# Substitutions in a minibinder against an ArsR-type helix-turn-helix protein

The starting design is a 94-residue helical minibinder that rests its third and fourth helices against an HTH arsR-type domain-containing protein from unclassified Candidatus Bathyarchaeota. Nothing here has been assayed: all structures and effects on binding are a model's predictions.

Target sequence: MSLEKDASLDEVLSCRGKTRILMLLSEARELNITEIAKNVGLNHSTINNHLTQLEKSGLITEKRFGRIRIYKYCEEDPRAQAIKNLIKVWNDQNNQKRM

Starting design: DEEREFVNALYSRRFLREFKRRARRYLRAYAGDPEQAELLRYFFERVDEIERDGVSELEARAFYSLYLEALEEPSEGIRAFVRELREAARAVRQ

Predicted structure:
């Protein structure tokens, strides 16, 4: 099932791969697809499928320069802002536990 | 080794300034070639953001990865720009 702008939260976070992509991009400004695949640890085919779904949801945007594909986190989207804040809170809490 | 030098250069204000100066020159030289100008403009904008906000290790490695992708099918203008950029990165190491 492809994601749309009206995608539900459980569809956006439906698998580890999509969640990891959102965590990665919420931290970085923009990343090319090669770096995303490397950091998430998935093959290009799986990453492409995930990125396409997330782009259709409006949470990330693709920029293309010929063969070069770059993905940007849509920080102006309130859903994207909420997800970024969730990730920040979760990471801050984990860091405190290590202390 | 070349990755480390490039990544380290992204933390240097002098390198970022030189990057933008060179990019502007090439943007003017290749204004009639939209594909080259578009990619050079993207690099300029990314460096401008880095100069303003800093850069994480992940972002710096991604920039280098993107730089290498640009070299896979380089136009003459991109190739010349990249060569000058490598020299500038080495120069700011000192």
């Amino acid at each position: 099932m492809s994601l749309e702008k009206d995608a539900s939260l459980d569809e956006v976070l439906s698998c580890r791969g999509k969640t990891r992509i959102l965590m990665l991009l919420s931290e970085a400004r923009e990343l090319n697809i090669t770096e995303i695949a490397k950091n998430v640890g998935l093959n290009h085919s799986t990453i492409n499928n995930h990125l396409t779904q997330l782009e259709k949801s409006g949470l990330i945007t693709e920029k293309r320069f010929g063969r070069i594909r770059i993905y940007k986190y849509c920080e102006e989207d309130p859903r994207a802002q909420a997800i970024k804040n969730l990730i920040k809170v979760w990471n801050d809490q984990n860091n405190q536990k290590r202390m | 080794d070349e990755e480390r030098e490039f990544v380290n250069a992204l933390y240097s204000r002098r390198f970022l300034r030189e990057f933008k100066r060179r990019a502007r020159r090439y943007l003017r030289a290749y204004a009639g070639d939209p594909e080259q100008a578009e990619l050079l403009r993207y690099f300029f904008e990314r460096v401008d953001e880095i100069e303003r906000d800093g850069v994480s290790e992940l972002e710096a490695r991604a920039f280098y990865s993107l730089y290498l992708e640009a070299l896979e099918e380089p136009s003459e203008g991109i190739r010349a720009f990249v060569r000058e950029l490598r020299e500038a990165a080495r120069a700011v190491r000192q």

Residues belong to the binder unless marked as the target's. On helix 3, Glu38, Leu39 and Tyr42 gather around target Phe65, and Tyr42 hydrogen-bonds to target Glu30. On helix 4, Leu66 lies against target Ile68 and Ile70, while Glu69 hydrogen-bonds to target Asn32 and Thr34. Asp53 and Glu59 form salt bridges with target Arg29.

Each variant is built from and compared with the parent, the best design up to that point.

## p.Glu59Gln/p.Glu69Asp

Problem: Does p.Glu59Gln/p.Glu69Asp improve predicted binding to the target?

Solution: Yes, and the variant becomes the parent. Gln59 stays against target Ala28 but gives up its bonds to target Arg29. The shorter Asp69 keeps the hydrogen bonds to target Asn32 and Thr34. These contacts do not explain the gain.

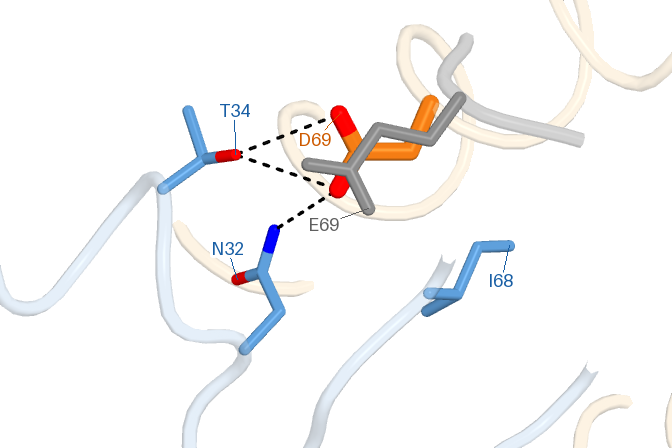
The p.Glu69Asp site, with the old side chain gray, the new one orange, and target Asn32, Thr34 and Ile68 blue. These views use one predicted model apiece and draw its polar contacts as dashes; only those that persist from model to model count as bonds in the text.

## p.Glu38Ala/p.Leu39Glu

Problem: Would p.Glu38Ala/p.Leu39Glu likely compromise the binder's hold?

Solution: Yes, the predicted hold is far weaker, so the parent stays. Ala38 still touches target Phe65, but Glu39 leaves that ring and hydrogen-bonds to the backbone of target Arg67. A carboxylate probably replaces leucine poorly on this nonpolar patch.

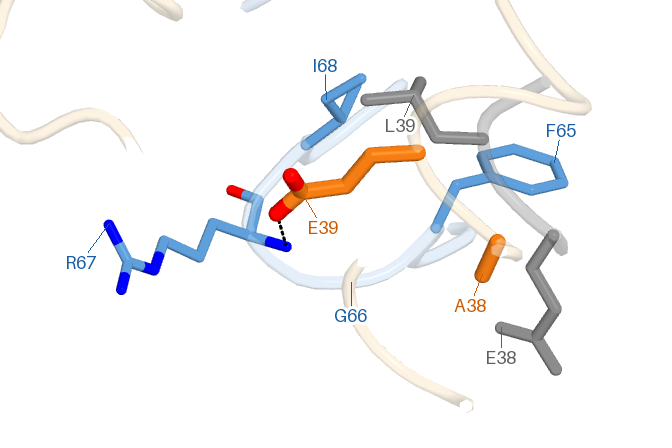
The p.Glu38Ala/p.Leu39Glu sites with target Phe65, Gly66, Arg67 and Ile68.

## p.Glu38Lys/p.Leu39His/p.Leu66Tyr/p.Asp69Ala

Problem: Will these substitutions let the binder engage the target more strongly?

Solution: No, far less strongly in the model, and they are dropped. No reliable bound arrangement emerges. Ala69 cannot make aspartate's hydrogen bonds to target Asn32 and Thr34, and both leucines that touch target Ile68 are replaced, so several causes are plausible.

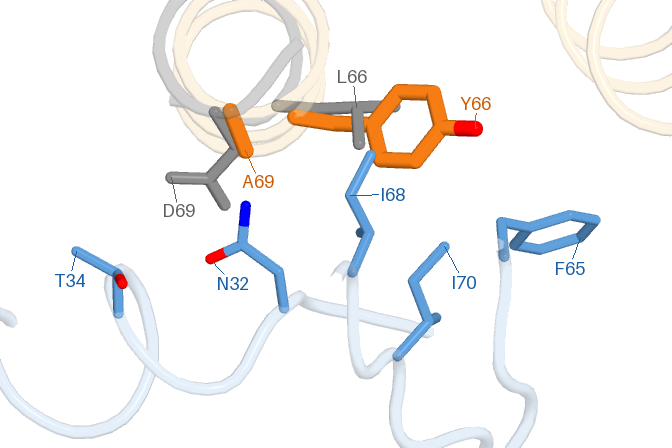
The p.Leu66Tyr/p.Asp69Ala sites with target Asn32, Thr34, Ile68 and Ile70.

## p.Glu38Ala/p.Leu58Arg/p.Leu66Ile/p.Asp69Glu

Problem: Does this combination compromise recognition of the target?

Solution: No, predicted recognition improves, making this the parent. Arg58, on helix 4, trades contact with target Leu24 for a salt bridge to target Glu27. Ile66 settles against the target's strand residues Glu30, Leu31, Asn32 and Ile70. The longer Glu69 pairs with target Arg67, and Ala38 remains on target Phe65. Broader packing and complementary charges may both contribute.

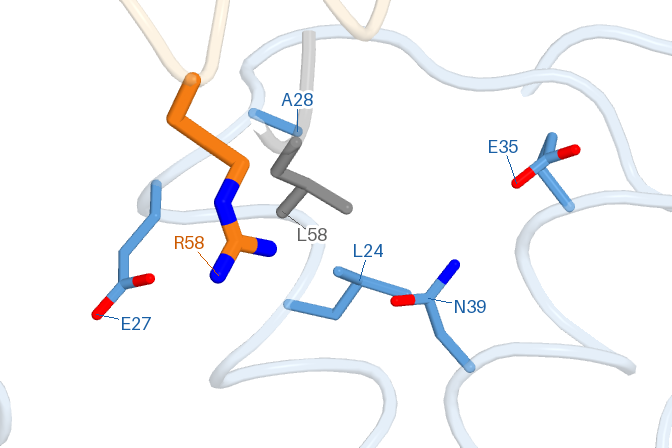
The p.Leu58Arg site with target Leu24, Glu27 and Ala28.

## p.Ala38Gln/p.Tyr42Phe/p.Arg58Met/p.Glu72Leu

Problem: Imagine a binder differing from the parent only by these substitutions. How would its affinity compare?

Solution: Predicted affinity is lower, and the parent stands. Gln38 still meets target Phe65, but Phe42 lacks the hydroxyl that bonds to target Glu30. Met58 and Leu72 forfeit salt bridges to target Glu27 and Arg67, respectively. Nonpolar replacements apparently cannot make up for these polar links.

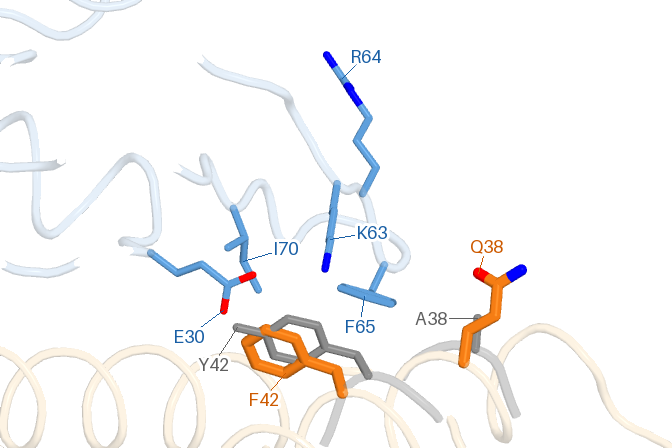
The p.Ala38Gln/p.Tyr42Phe sites with target Glu30, Lys63, Phe65 and Ile70.

## p.Leu39Asn/p.Arg46Tyr/p.Ile66Leu

Problem: Assess whether p.Leu39Asn/p.Arg46Tyr/p.Ile66Leu damages binding.

Solution: It does; predicted binding suffers badly, and the variant is discarded. The model cannot place the binder with confidence. Polar Asn39 may suit target Phe65 poorly, and Leu66 may miss isoleucine's fit against the target's strands. Tyr46 removes a like charge near target Arg29, without rescuing the variant.

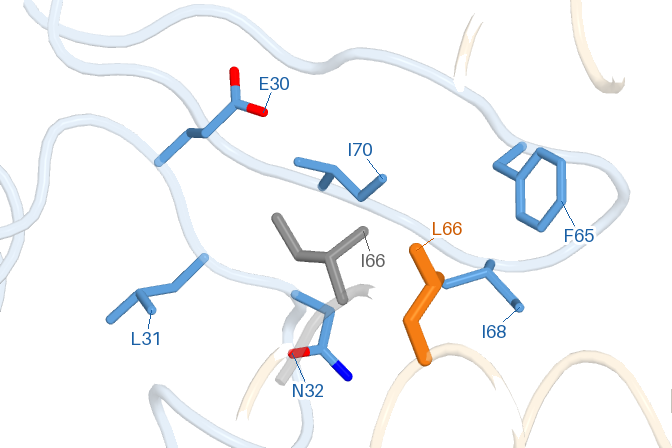
The p.Ile66Leu site with target Glu30, Leu31, Asn32 and Ile70.

## p.Arg46Lys/p.Gln59Trp/p.Ala62Trp/p.Glu69Thr

Problem: Does this set improve binding?

Solution: No, it makes predicted binding far worse and is not kept. Thr69 touches target Ile68 but loses the bonds to target Asn32 and Arg67, while Trp59 leaves target Ala28 and Arg29. Lys46 gains a salt bridge to target Glu30, and Trp62 leans on target Glu30 and Leu31, seemingly too little compensation.

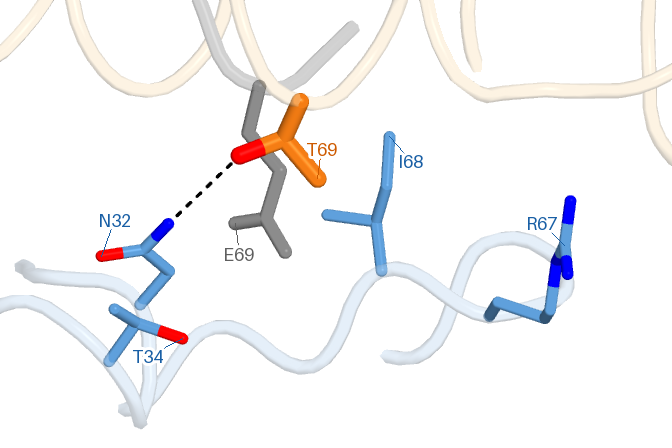
The p.Glu69Thr site with target Asn32, Thr34, Arg67 and Ile68.

## p.Tyr42Gly/p.Glu69Pro

Problem: Would p.Tyr42Gly/p.Glu69Pro likely loosen the binder's hold?

Solution: Yes, severely, by prediction; the parent remains. Gly42 only grazes target Phe65, Pro69 makes no lasting contact, and the binder shifts on the target. Besides removing well-connected side chains, glycine and proline may destabilize the two binding helices.

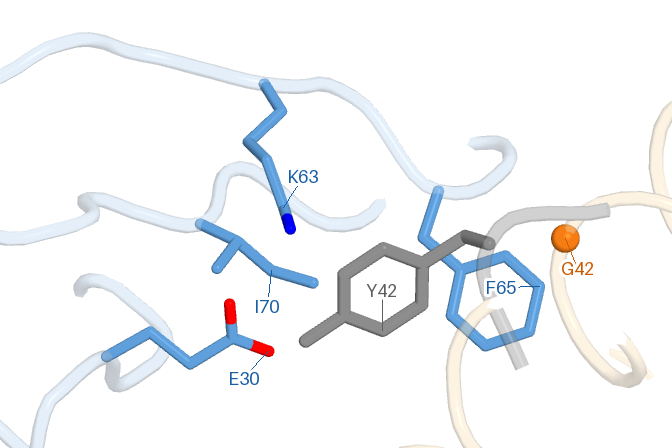
The p.Tyr42Gly site with target Glu30, Lys63, Phe65 and Ile70.

## p.Leu39Glu/p.Glu49His/p.Arg58Pro/p.Glu73Lys

Problem: Will this variant engage the target more strongly?

Solution: No, modelled engagement is much weaker, and it is set aside. Glu39 again abandons target Phe65, although it pairs with target Arg67. His49 and Pro58 lose salt bridges to target Arg29 and Glu27, respectively. Lys73 bonds to target Arg67 through its own backbone but brings a possibly unwelcome positive charge.

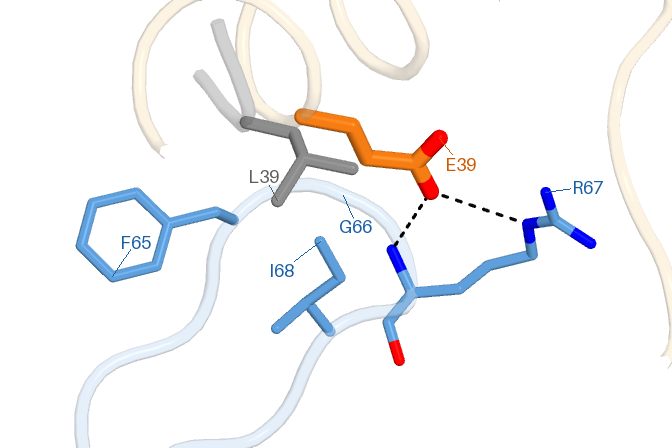
The p.Leu39Glu site with target Phe65, Gly66, Arg67 and Ile68.

## p.Leu39Met/p.Asp53Glu/p.Leu68Arg

Problem: Does p.Leu39Met/p.Asp53Glu/p.Leu68Arg compromise recognition?

Solution: No, computed recognition improves, and all three carry forward. Flexible, nonpolar Met39 covers target Phe65 as leucine does, while the binder's Glu53 and Arg68 make no persistent contact. The contacts leave the improvement unexplained.

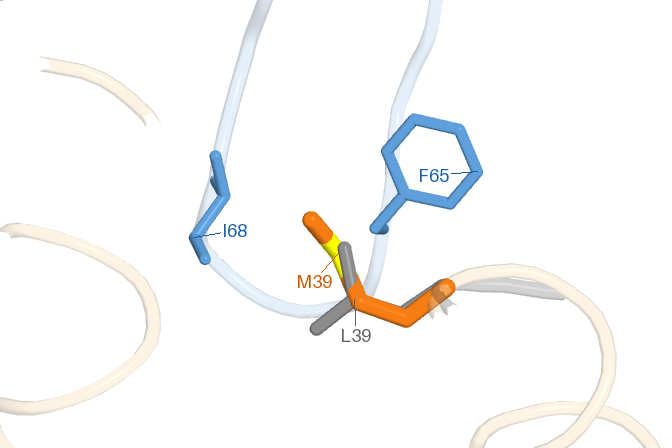
The p.Leu39Met site with target Phe65 and Ile68.

## p.Arg46Leu/p.Ile66Val/p.Glu69Gln/p.Glu72Asp

Problem: Picture the parent with only these substitutions. How would its affinity compare?

Solution: Expected affinity is far lower, so the parent is retained. The smaller Val66 loses target Glu30 and Leu31, and Leu46 has no stable partner. Neutral Gln69 and shorter Asp72 both lose salt bridges to target Arg67, as does the unchanged Glu73. Both charge and reach probably matter here.

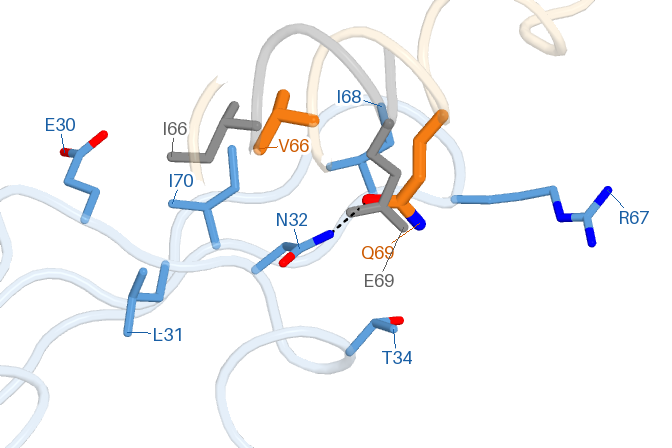
The p.Ile66Val/p.Glu69Gln sites with target Glu30, Leu31, Asn32 and Arg67.

## p.Ala29Glu/p.Phe44Tyr/p.Ser56Thr

Problem: Assess whether p.Ala29Glu/p.Phe44Tyr/p.Ser56Thr damages binding.

Solution: It doesn't; predicted binding is about level, and the parent stays. The binder's positions 29 (helix 2) and 44 (helix 3) lie off the interface, and loop position 56 merely brushes target Glu27 with either side chain.

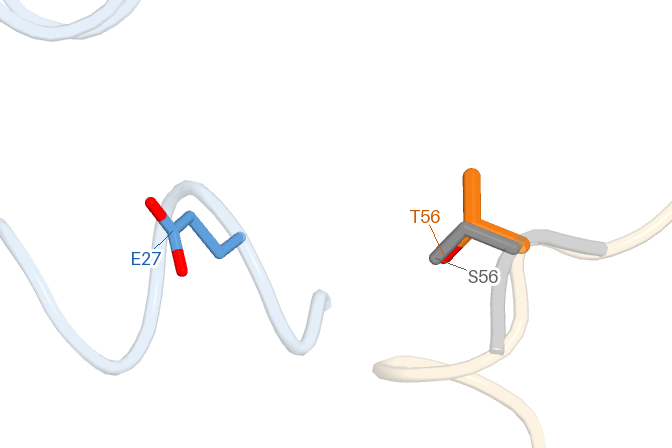
The p.Ser56Thr site with target Glu27.

## p.Ala29Glu/p.Glu76Pro

Problem: Does p.Ala29Glu/p.Glu76Pro improve binding?

Solution: No, it is predicted to be roughly neutral and is not adopted. Neither position, on helices 2 and 5, holds the target before or after, which may be why even proline is tolerated.

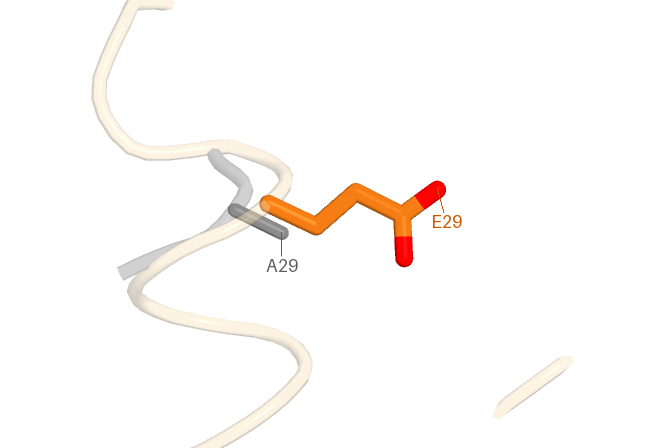
The p.Ala29Glu site, with no target residue near enough to draw.

## p.Met39Tyr/p.Arg46Asn

Problem: Would p.Met39Tyr/p.Arg46Asn likely compromise the binder's hold?

Solution: Yes, the modelled hold weakens, leaving the parent in place. Tyr39 reaches target Phe65 and Ile68, while Asn46 hardly meets target Glu30. On the neighbouring helix, Glu69 and Glu73 lose bonds to target Arg67, so the cost may be partly indirect.

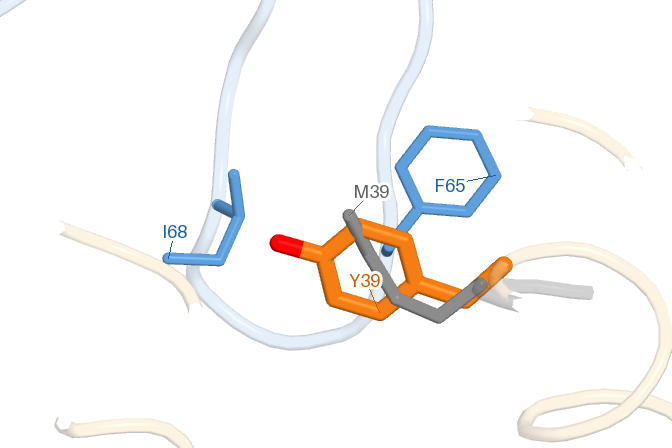
The p.Met39Tyr site with target Phe65 and Ile68.

## p.Met39Leu/p.Arg58Leu/p.Gln59Glu/p.Ile66Leu

Problem: Will restoring these starting residues let the binder engage more strongly?

Solution: No, less strongly by prediction, and the reversions are dropped. Leu39 keeps target Phe65, and Glu59 regains its salt bridge to target Arg29. However, Leu58 only skims the surface, and Leu66 exchanges target Glu30, Leu31 and Asn32 for target Ile68. Looser helix 4 packing is a plausible cause.

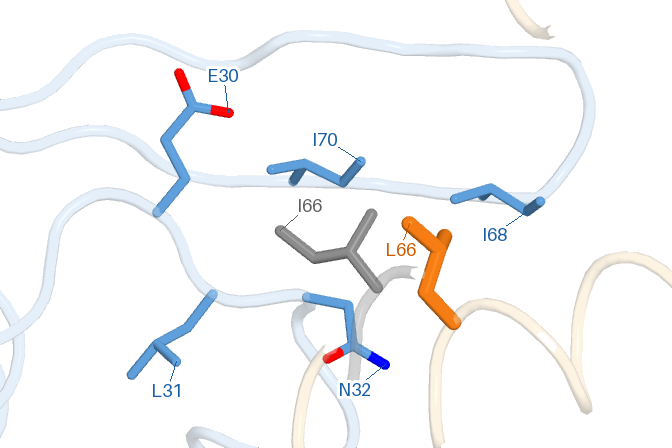
The p.Ile66Leu site with target Glu30, Leu31, Asn32, Ile68 and Ile70.

## p.Tyr11Gln/p.Glu45Asp/p.Tyr67Ala/p.Pro74Ala

Problem: Do these substitutions compromise recognition?

Solution: No, predicted recognition improves, and this becomes the parent. Of the new residues, only Ala74, in a loop, even grazes the target, at its Ile68. Met39 and Glu73 now also lie against that residue. The binder may settle differently, but no single substitution can be credited.

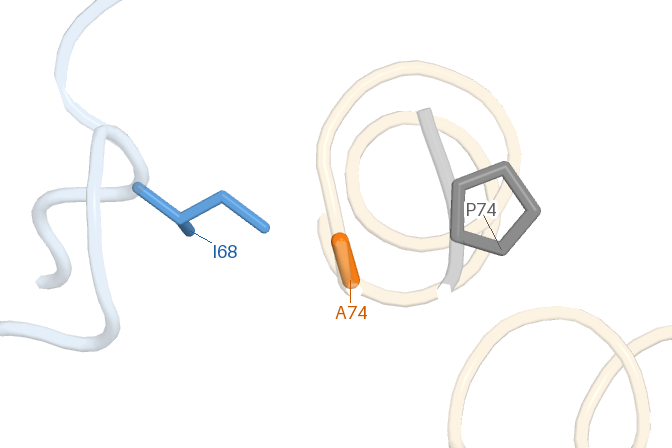
The p.Pro74Ala site with target Ile68.

## p.Ala38Trp/p.Tyr42Gly/p.Ser65Asn/p.Glu69Asn

Problem: Suppose only these substitutions separate a variant from the parent. How would its affinity compare?

Solution: Computed affinity is much lower, and the parent stands. With no dependable placement, the causes are uncertain. Gly42 removes the ring that meets target Phe65 and Ile70, Trp38 may crowd that patch, and Asn69 may fall short of target Asn32 and Thr34. Asn65 replaces a serine beside target Glu35.

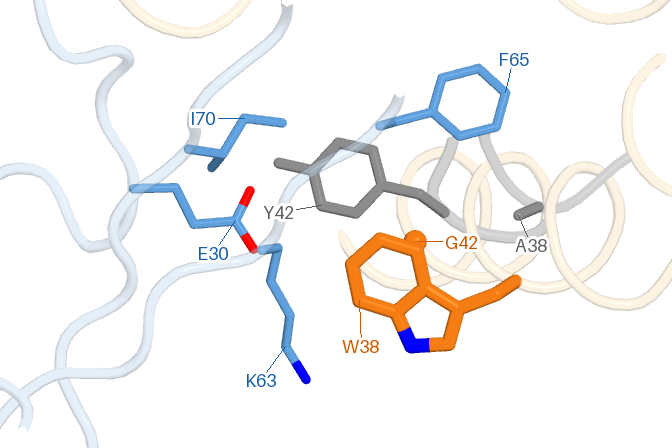
The p.Ala38Trp/p.Tyr42Gly sites with target Glu30, Lys63, Phe65 and Ile70.

## p.Met39Arg/p.Arg46Met/p.Gln59Gly/p.Ala74Leu

Problem: Assess whether this combination damages binding.

Solution: It does; predicted binding falls sharply, and the variant is rejected. The modelled complex is too uncertain to read. Arg39 would bring charge to target Phe65 and Ile68, Met46 and Gly59 replace side chains touching target Arg29, and Leu74 adds bulk near target Ile68. Any of these could contribute.

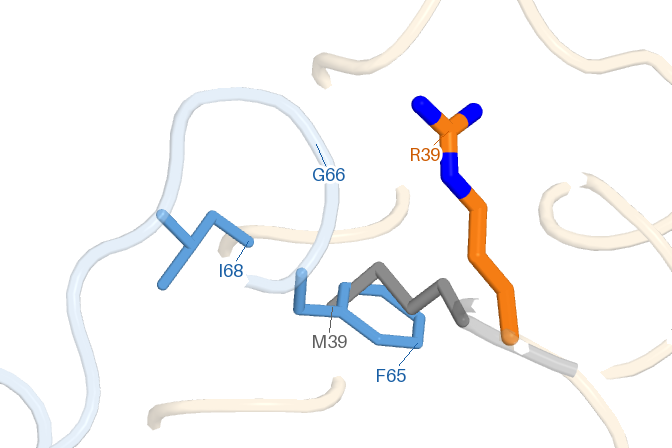
The p.Met39Arg site with target Phe65, Gly66 and Ile68.

## The resulting design

The best design overall is the one formed by p.Tyr11Gln/p.Glu45Asp/p.Tyr67Ala/p.Pro74Ala. It also inherits p.Glu38Ala/p.Leu39Met/p.Asp53Glu/p.Leu58Arg/p.Glu59Gln/p.Leu66Ile/p.Leu68Arg, with position 69 back at glutamate. Its predicted binding is far better than the starting design's, and its interface is confidently modelled.

Final design: DEEREFVNALQSRRFLREFKRRARRYLRAYAGDPEQAAMLRYFFDRVDEIEREGVSERQARAFYSIAREALEEASEGIRAFVRELREAARAVRQ

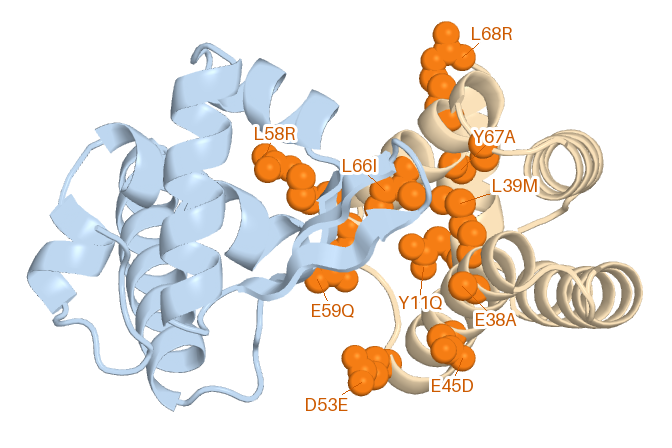
The whole final complex, with the target pale blue, the binder pale orange, and side chains that differ from the start as orange spheres.

## What this target wants from a binder

Every variant combines substitutions, so preferences at single positions are inferences.

On helix 3, the predictions favor methionine or leucine at 39 against target Phe65 and Ile68, and tyrosine at 42, whose ring meets target Phe65 and Ile70 while its hydroxyl bonds to target Glu30. Alanine suffices at 38, and Glu49 complements target Arg29. Arg46 seems worth keeping despite its like charge near target Arg29, since every variant replacing it fares worse.

On helix 4, they favor arginine at 58 opposite target Glu27, glutamine at 59 beside target Ala28, and isoleucine at 66 against the target's strands. Position 69 does best with a carboxylate that can bond to target Asn32 and Thr34, with glutamates at 72 and 73 available to target Arg67.

The predictions argue against charged or polar residues at 39, neutral ones at 69, and glycine or proline at contact positions in the binding helices. A new salt bridge appears to be a poor trade when it costs established packing.